# A Study Guide to a Designed Binder for a Runella Lipocalin-Like Protein

The target is a lipocalin-like domain-containing protein from the bacterium Runella; lipocalins are typically small barrels of β-strands. The binder is an 89-residue minibinder made largely of helices. All structures and binding outcomes here are computed, not measured, and whether any of these designs really binds is unknown.

Target sequence: MKPSLWTLFFLILVFSCKEKIPDPSKTDLLTAKRWKWVGGSISPAYDIFGIGVLVGDDYYTRLPECWRDDIWIFSANYKFTHDEGASKCNVADPQSYIKGSWKFEMEENSITITKERGGIMVWDIKELTATSLKITETLKEDGQTYSINYSFGH

Starting binder sequence: MSVERTPERRRQVREAIRRIAAEKGYGSLSERFINFFAELIFDVLFLYVFLGMSFEEALEGAEDFLEGLSDEEFAKLIRRIDALSAPRQ

In silico complex, binder last:
Amino acid sequence: MKPSLWTLFFLILVFSCKEKIPDPSKTDLLTAKRWKWVGGSISPAYDIFGIGVLVGDDYYTRLPECWRDDIWIFSANYKFTHDEGASKCNVADPQSYIKGSWKFEMEENSITITKERGGIMVWDIKELTATSLKITETLKEDGQTYSINYSFGH
Amino acid sequence: MSVERTPERRRQVREAIRRIAAEKGYGSLSERFINFFAELIFDVLFLYVFLGMSFEEALEGAEDFLEGLSDEEFAKLIRRIDALSAPRQ
Repeated sequence: MKPSLWTLFFLILVFSCKEKIPDPSKTDLLTAKRWKWVGGSISPAYDIFGIGVLVGDDYYTRLPECWRDDIWIFSANYKFTHDEGASKCNVADPQSYIKGSWKFEMEENSITITKERGGIMVWDIKELTATSLKITETLKEDGQTYSINYSFGH
Repeated sequence: MSVERTPERRRQVREAIRRIAAEKGYGSLSERFINFFAELIFDVLFLYVFLGMSFEEALEGAEDFLEGLSDEEFAKLIRRIDALSAPRQ
């Protein structure tokens, strides 16, 4: 019997080899933490008032500070909650939130949200990481197609 | 020449929007919607101030613009603003 020091030392080195950590699933990324709205844009630039005043990149900076405490929650059991948090914009405002369900569609390239009180939102996923969710919605108006982009973080 | 968005000025713009919207049949808009509408109106106020108006003159100009919209034009504006709201309400 001769387990050499070289053989034992080699076995220790082999056990020290790090296993590859599996990439998280899109479900894991979406459902791990609540999301806060951190950015918004529209392209092409949008003449919302019809007088040549264009809205485009980074219109998020115009949002009231009290909108920044809004949260979006996607649960692993496919429930969706949007807590608007609007009560802090005016202390008399009622607390409101939107409930529903969510699912991935288009081979996990979109999120479909079905609201409990009716209506459907379809979010095209542009980015989903541990710290970032970016989605696009489409607006068609007067023969023009606009992309409305939302960025979420933690 | 910039338009500073002080709390007082935000309040003035919100009150103007709320009054005009109510006159056009939109008296039940949420405070979140009114707040967002007000922030977009500041872009119009920037234009007027850039053209040499005081804040008070610019606000009156924005009020005249909104009041002058037909019912159809105002409804379209409401739909446009709603489309830009954070993930559709």

The target site mixes greasy and charged surface. Trp37, Trp72, Trp123, Tyr150 and Phe152 form an aromatic patch, while Ile48, Phe49 and Ile51 make a hydrophobic loop. Around them lie the acidic Asp70, Glu84, Glu141 and Asp142 and the basic Arg62. The starting binder meets this site mainly through helix 2, helix 4 and its C-terminal loop.

In each trial, the parent sequence is the best design so far.

## 1. Ile41Met and Pro87Asp

How is binding affected by Ile41Met in helix 2 together with Pro87Asp in the C-terminal loop?

Prediction: Negatively, and by a wide margin, so the parent sequence stays. In the parent, binder Ile41 rests against target Phe49, and Pro87 sits among Trp72, Trp123, Tyr150 and Phe152. The model finds no trustworthy pose for the variant, so its new contacts can't be read. A likely reason is that Asp87 puts a negative charge among aromatic rings.

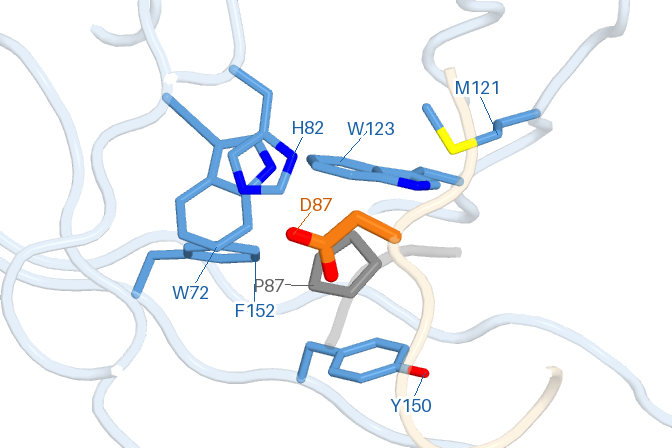
Close-up of Pro87Asp, laid onto the earlier design's pose, with the old side chain in gray, the new one in orange and target residues Trp72, His82, Met121, Trp123, Tyr150 and Phe152 in blue. Each close-up shows one of several predicted models, with close polar atoms joined by dashes; the text follows the consensus of the predictions, so the two can differ.

## 2. Phe33Ile and Leu40Ala

I need a binder at least as good as the parent sequence. Does the variant with Phe33Ile and Leu40Ala, both in helix 2, clear that bar?

Prediction: No, it falls far short, and neither swap is kept. Binder Leu40 packs against target Phe49 in the parent, whereas Phe33 has no lasting contact with the target. The variant's pose is too uncertain to interpret. Ala40 is probably too small to fill Leu40's place, though the trial can't separate the two swaps.

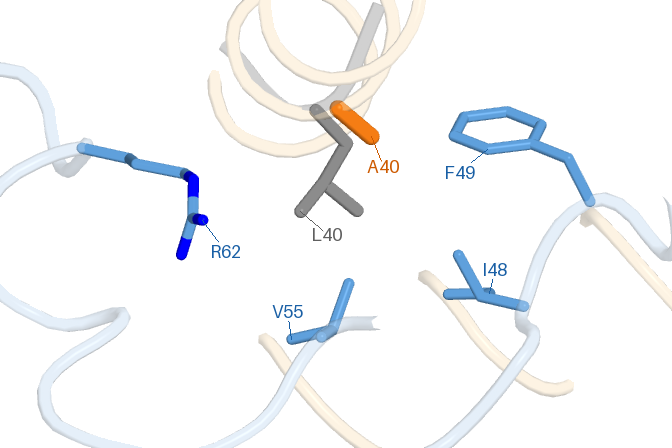
Close-up of Leu40Ala, laid onto the earlier design's pose, with target residues Ile48, Phe49, Val55 and Arg62.

## 3. Arg32Leu and Phe37Tyr

Would the binder bind better or worse after Arg32Leu and Phe37Tyr, again in helix 2?

Prediction: Worse, by a large margin; the parent sequence is unchanged. Binder Arg32 forms a salt bridge with target Asp70 and lies against Trp67 and Glu84, while Phe37 only grazes Phe49. No reliable pose emerges for the variant. Leu32 can't pair with acidic residues, which plausibly contributes, but Phe37Tyr may matter too.

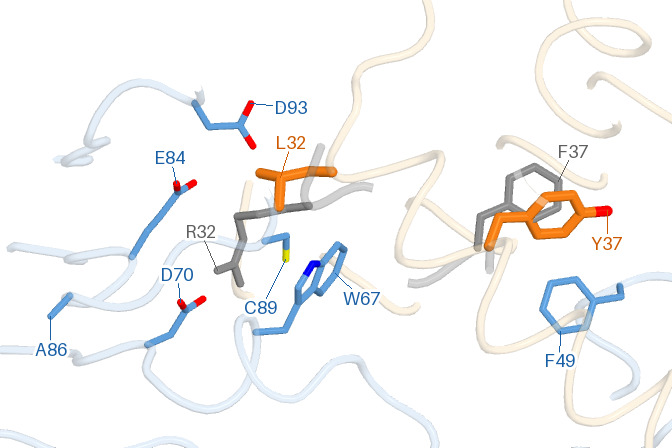
Close-up of Arg32Leu and Phe37Tyr, with target residues Phe49, Trp67, Asp70, Glu84, Ala86, Cys89 and Asp93.

## 4. Ile41Ala

How is binding affected by Ile41Ala alone?

Prediction: It isn't, really. The variant ranks about level with the parent sequence, which is retained with Ile41. The isoleucine's packing on target Phe49 shrinks to a slight touch with Ala41. The inference is that this one hydrophobic contact contributes little by itself.

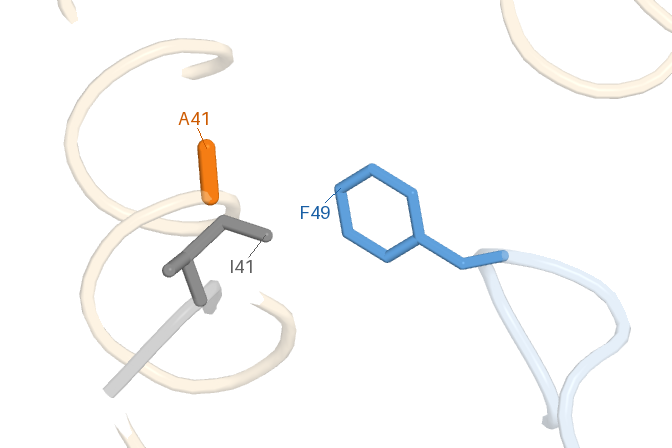
Close-up of Ile41Ala, with target residue Phe49.

## 5. Ile41Met

I need a binder at least as good as the parent sequence. Does the Ile41Met variant clear that bar?

Prediction: Yes, and surpasses it, so Met41 is carried forward. Met41 still packs against target Phe49, as Ile41 did. Elsewhere, binder Arg32 gains a salt bridge with Glu84 and Ala86 settles against Trp72, while Glu31 loses its contact with Asp93. The added salt bridge may help, but the contact at position 41 itself hardly explains the gain.

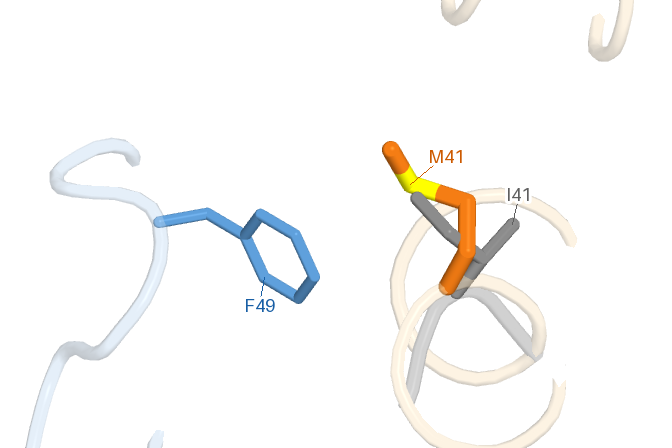
Close-up of Ile41Met, with target residue Phe49.

## 6. Leu40Gln and Tyr48Ala

Would the binder bind better or worse after Leu40Gln and Tyr48Ala, both in helix 2?

Prediction: Much worse, apparently, and the parent sequence stands. Leu40 lies against target Phe49; Tyr48 makes no steady contact with the target. The variant has no dependable pose. Polar Gln40 is probably a poor match for a hydrophobic neighbor, although losing Tyr48 could also be to blame.

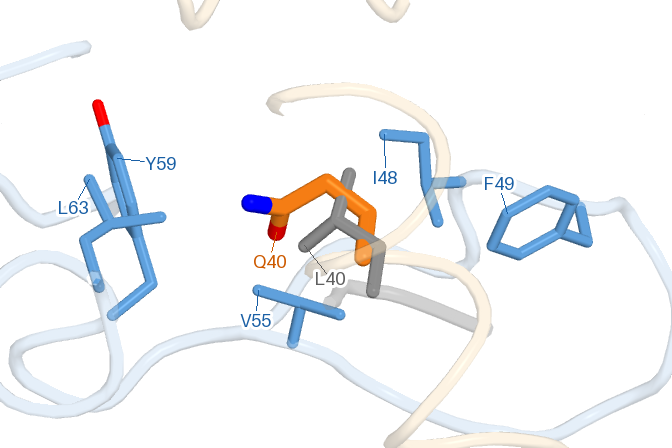
Close-up of Leu40Gln, with target residues Ile48, Phe49, Val55, Tyr59 and Leu63.

## 7. Ala86Met and Pro87Gly

How is binding affected by Ala86Met and Pro87Gly, neighbors in the C-terminal loop?

Prediction: Positively, and both swaps join the parent sequence. Ala86 touches target Trp37 and Trp72; Met86 keeps both and adds Tyr150 and Phe152. Pro87 gives up its aromatic contacts and its backbone hydrogen bond to Trp72, leaving Gly87 with only a faint contact at Ile98. The longer, greasy Met86 plausibly takes over the aromatic patch, but the pair is tested only together.

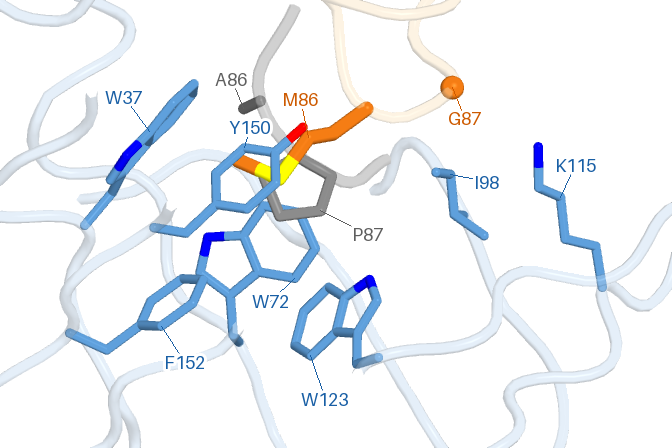
Close-up of Ala86Met and Pro87Gly, with target residues Trp37, Trp72, Ile98, Lys115, Trp123, Tyr150 and Phe152.

## 8. Arg32Val and Arg88Tyr

I need a binder at least as good as the parent sequence. Does the variant with Arg32Val in helix 2 and Arg88Tyr in the C-terminal loop clear that bar?

Prediction: No, it falls short, and both arginines stay. Arg32 makes salt bridges with target Asp70 and Glu84 and a hydrogen bond to Tyr97; Val32 keeps only the packing on Trp67. Arg88 gives up a salt bridge with Asp70, though Tyr88 hydrogen-bonds to Asp70 and His82 and reaches Ile98. The loss of positive charge beside acidic residues is a likely cause.

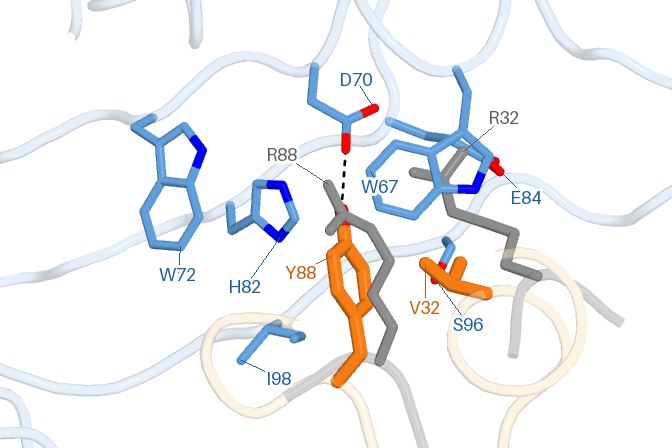
Close-up of Arg88Tyr and Arg32Val, with target residues Trp67, Asp70, Trp72, His82, Glu84, Ser96 and Ile98.

## 9. Asp43Gln and Met86Gly

Would the binder bind better or worse after Asp43Gln in helix 2 and Met86Gly in the C-terminal loop?

Prediction: Far worse, so neither swap is adopted. Asp43 has a salt bridge with target Arg62 and a contact with Val53; Gln43 only packs on Arg62. Met86 covers Trp37, Trp72, Tyr150 and Phe152, but Gly86 retains just a backbone hydrogen bond to Tyr150. Losing a charge pair and a greasy side chain together plausibly accounts for the drop, with the shares unknown.

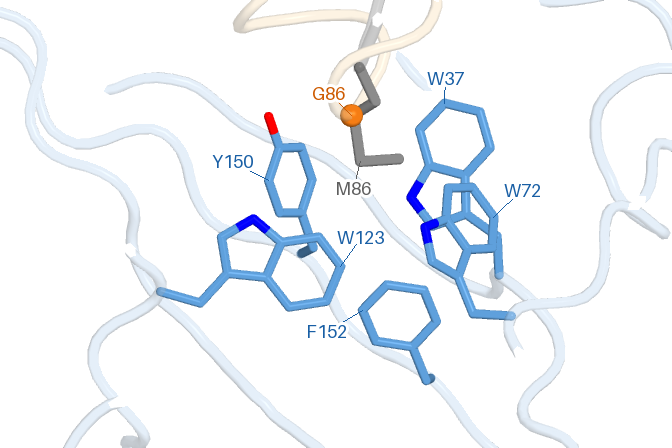
Close-up of Met86Gly, with target residues Trp37, Trp72, Trp123, Tyr150 and Phe152.

## 10. Ala83Phe and Leu84Met

How is binding affected by Ala83Phe and Leu84Met, side by side in helix 4?

Prediction: Negatively, so Ala83 and Leu84 remain. Yet the contacts grow: Ala83 meets only target Leu139, while Phe83 also meets Glu137, Thr138 and Ile148. Met84 keeps Leu84's neighbors and its backbone hydrogen bond to Tyr59, and adds Val55. Arg32 and Asp43 lose contacts with Tyr97 and Val53, but the contacts don't clearly explain the result.

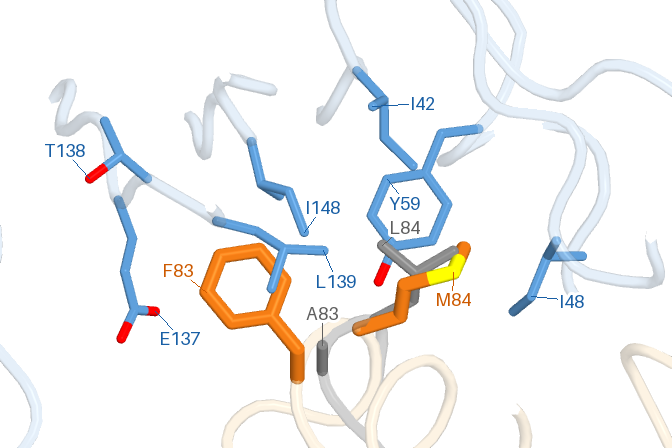
Close-up of Leu84Met and Ala83Phe, with target residues Ile42, Ile48, Tyr59, Glu137, Thr138, Leu139 and Ile148.

## 11. Asp43Asn and Met86Ala

I need a binder at least as good as the parent sequence. Does the variant with Asp43Asn and Met86Ala clear that bar?

Prediction: No, it falls far short, and the parent sequence is kept. At stake are Asp43's salt bridge with target Arg62 and Met86's packing across Trp37, Trp72, Tyr150 and Phe152. The variant's pose can't be trusted, so what replaces them is unclear. Asn43 has no charge to offer Arg62, a plausible part of the loss alongside the smaller Ala86.

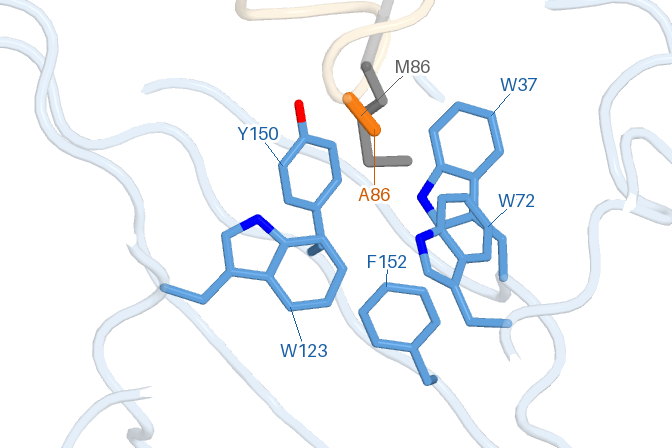
Close-up of Met86Ala, with target residues Trp37, Trp72, Trp123, Tyr150 and Phe152.

## 12. Leu47Phe and Phe65Met

Would the binder bind better or worse after Leu47Phe in helix 2 and Phe65Met in helix 3?

Prediction: Worse, apparently, and neither swap is carried on. Phe47 holds the same target neighbor as Leu47, Val53. Phe65 packs on Phe49 and Ile51, but Met65 keeps only Phe49. The loss of aromatic packing at position 65 may matter, though contacts also slip elsewhere, including Leu40 with Ile48 and Ala83 with Leu139.

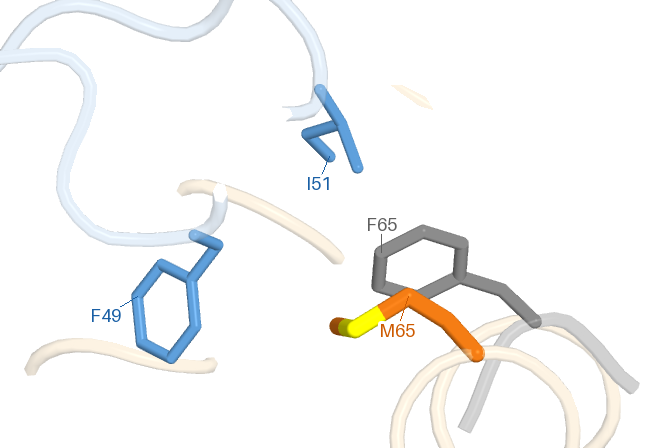
Close-up of Phe65Met, with target residues Phe49 and Ile51.

## 13. Asn35His and Leu51Ala

How is binding affected by Asn35His and Leu51Ala, both in helix 2?

Prediction: Positively, and by a large margin; both swaps enter the parent sequence. Asn35 only brushes target Pro64 and Cys89, while His35 packs firmly on both and on Cys66. Position 51 has no steady target contact before or after. The larger, aromatic ring of His35 plausibly helps, but Leu51Ala can't be ruled out as a contributor.

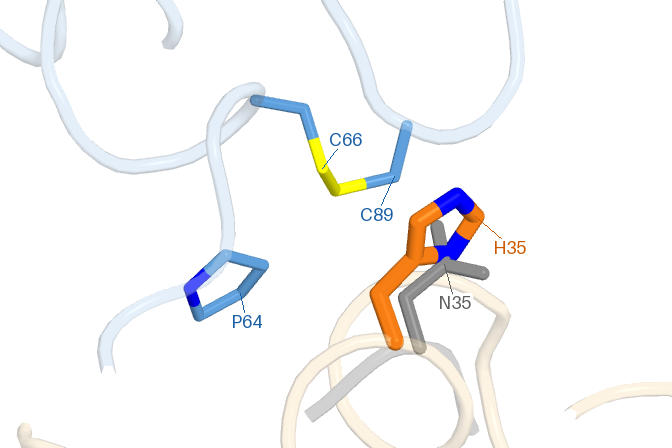
Close-up of Asn35His, with target residues Pro64, Cys66 and Cys89.

## 14. Asp43Glu

I need a binder at least as good as the parent sequence. Does the Asp43Glu variant clear that bar?

Prediction: No, it falls far short, and Asp43 stays. Glu43 keeps the negative charge and the salt bridge with target Arg62, but loses the contact with Val53. Leu40 also loses its contacts with Ile48 and Arg62. The extra length of glutamate probably suits this spot poorly, so charge alone doesn't seem to be enough.

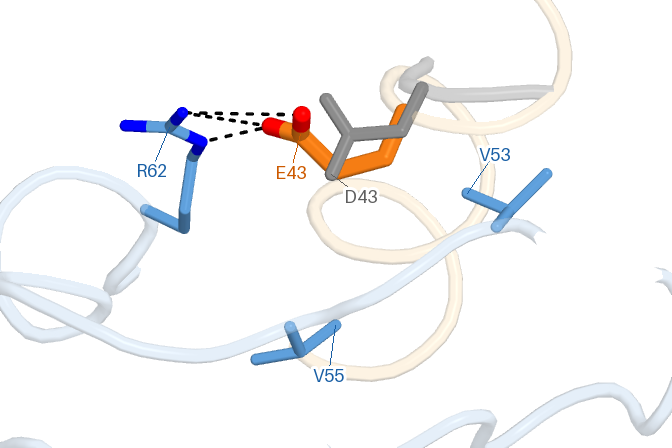
Close-up of Asp43Glu, with target residues Val53, Val55 and Arg62.

## 15. Glu39Leu and Arg80Phe

Would the binder bind better or worse after Glu39Leu in helix 2 and Arg80Phe in helix 4?

Prediction: Much worse, so the parent sequence is unchanged. Leu39 still packs on target Pro64, like Glu39. Arg80 makes a salt bridge with Glu141 and side-chain hydrogen bonds to the backbone of Asp47 and Ile48. Phe80 packs widely, from Ile42 to Tyr146, but replaces none of those polar bonds, which is the likelier reason for the loss.

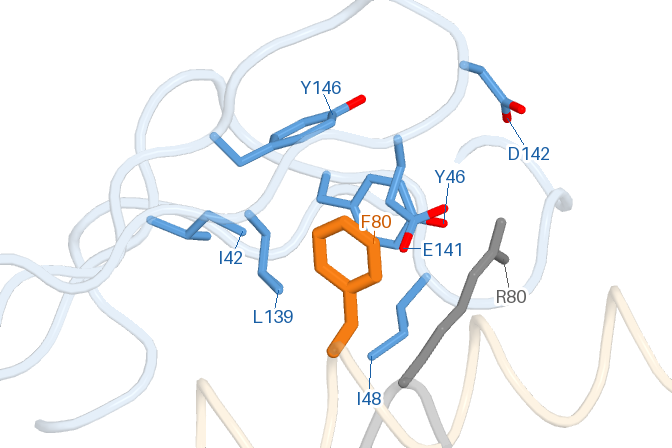
Close-up of Arg80Phe, with target residues Ile42, Tyr46, Ile48, Leu139, Glu141, Asp142 and Tyr146.

## 16. Asp43Lys and Met86Gly

How is binding affected by Asp43Lys and Met86Gly?

Prediction: Negatively, and strongly; neither swap is kept. The binder now adopts a different pose, in which Lys43 pairs with target Glu141 instead of Arg62, and Gly86 has no steady contact where Met86 covered the aromatic patch. Lys43 would repel Arg62 in the old pose, which may help explain the move, though Met86Gly could contribute.

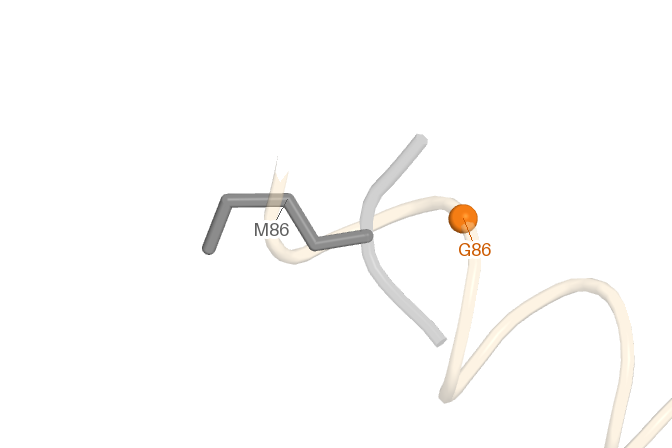
Close-up of Met86Gly, with the old binder laid onto the new pose and no target residue close enough to be drawn.

## 17. Phe65Ile and Arg88His

I need a binder at least as good as the parent sequence. Does the variant with Phe65Ile in helix 3 and Arg88His in the C-terminal loop clear that bar?

Prediction: No, it falls well short, and both original residues stay. Phe65 packs on target Phe49 and Ile51, but Ile65 holds neither steadily. Arg88's backbone hydrogen bond to Tyr97 disappears, leaving His88 a marginal contact with Ile98. Ile65, smaller and not aromatic, may fill the space poorly, but the two swaps can't be separated.

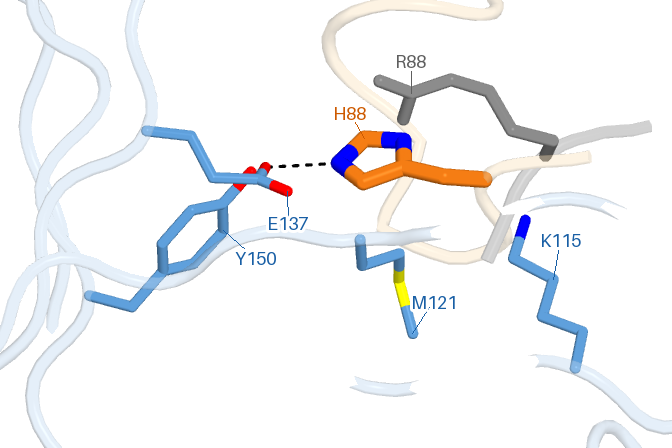
Close-up of Arg88His, with target residues Lys115, Met121, Glu137 and Tyr150.

## 18. Leu45Arg and Arg80Lys

Would the binder bind better or worse after Leu45Arg in helix 2 and Arg80Lys in helix 4?

Prediction: Far worse, and the parent sequence stands. The pose shifts. Arg45 gains a contact with target Ile51, where Leu45 had no steady one. Lys80 still packs near Tyr46, Ile48 and Glu141, but loses Arg80's salt bridge with Glu141 and its hydrogen bonds to the backbone of Asp47 and Ile48. Positive charge alone seems not to replace arginine here, though Leu45Arg may share the blame.

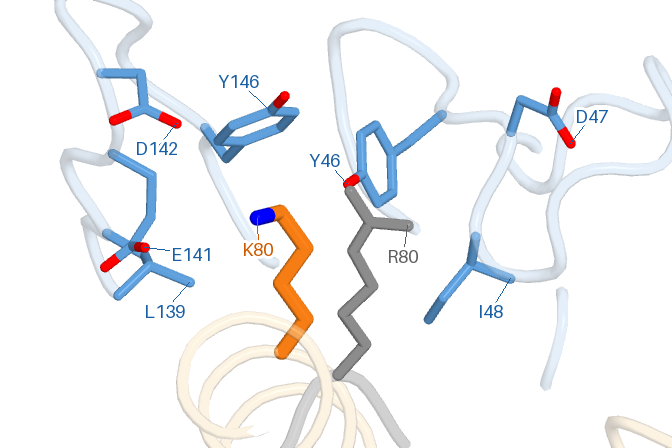
Close-up of Arg80Lys, with target residues Tyr46, Asp47, Ile48, Leu139, Glu141, Asp142 and Tyr146.

## The best design

The overall best is the parent sequence left after the last trial. It carries Asn35His, Ile41Met, Leu51Ala, Ala86Met and Pro87Gly, and is predicted to bind far better than the starting design.

Final binder sequence: MSVERTPERRRQVREAIRRIAAEKGYGSLSERFIHFFAELMFDVLFLYVFAGMSFEEALEGAEDFLEGLSDEEFAKLIRRIDALSMGRQ

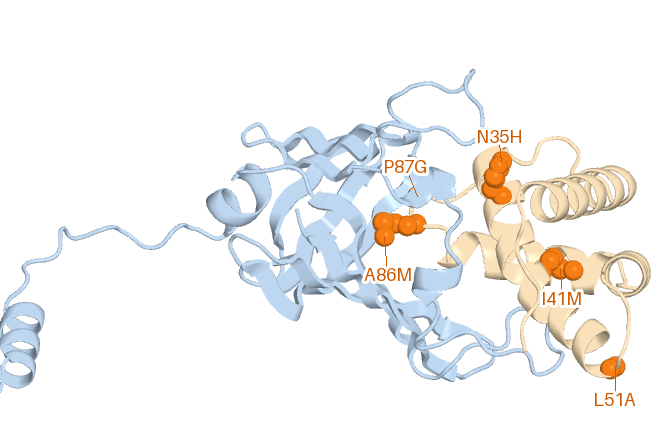
The whole final complex, with the target in pale blue, the binder in pale orange and the side chains that differ from the start as orange spheres.

## What this target wants from a binder

The predictions favor a greasy core over the target's Ile48–Phe49–Ile51 loop. Leu40 and Phe65 serve it, and every replacement tried at either ranks lower, though always alongside another swap. Position 41 is more forgiving: on its own, Met is favored and Ala is about neutral.

Around that core, charges need the right shape as well as the right sign. Asp43 faces Arg62, and even Glu, tested alone, is predicted to be far worse; Asn, Gln and Lys also fail, but with position 86 changed too. Arg80 suits Glu141 and the nearby backbone better than Phe or Lys appears to, and Arg32 suits Asp70 and Glu84 better than Leu or Val, with the caution that each came with a partner swap.

At the aromatic patch, a long, greasy Met86 next to a small Gly87 is favored as a pair. Asp87 is best avoided: its variant fails even though its partner, Ile41Met, helps when tested alone. Beside Pro64, Cys66 and Cys89, His35 looks favorable, with Leu51Ala as an unseparated companion.

Finally, more contact isn't always better. Enlarging Ala83 while changing Leu84 adds neighbors yet lowers the predicted ranking, so the safer course is to leave that stretch of helix 4 alone.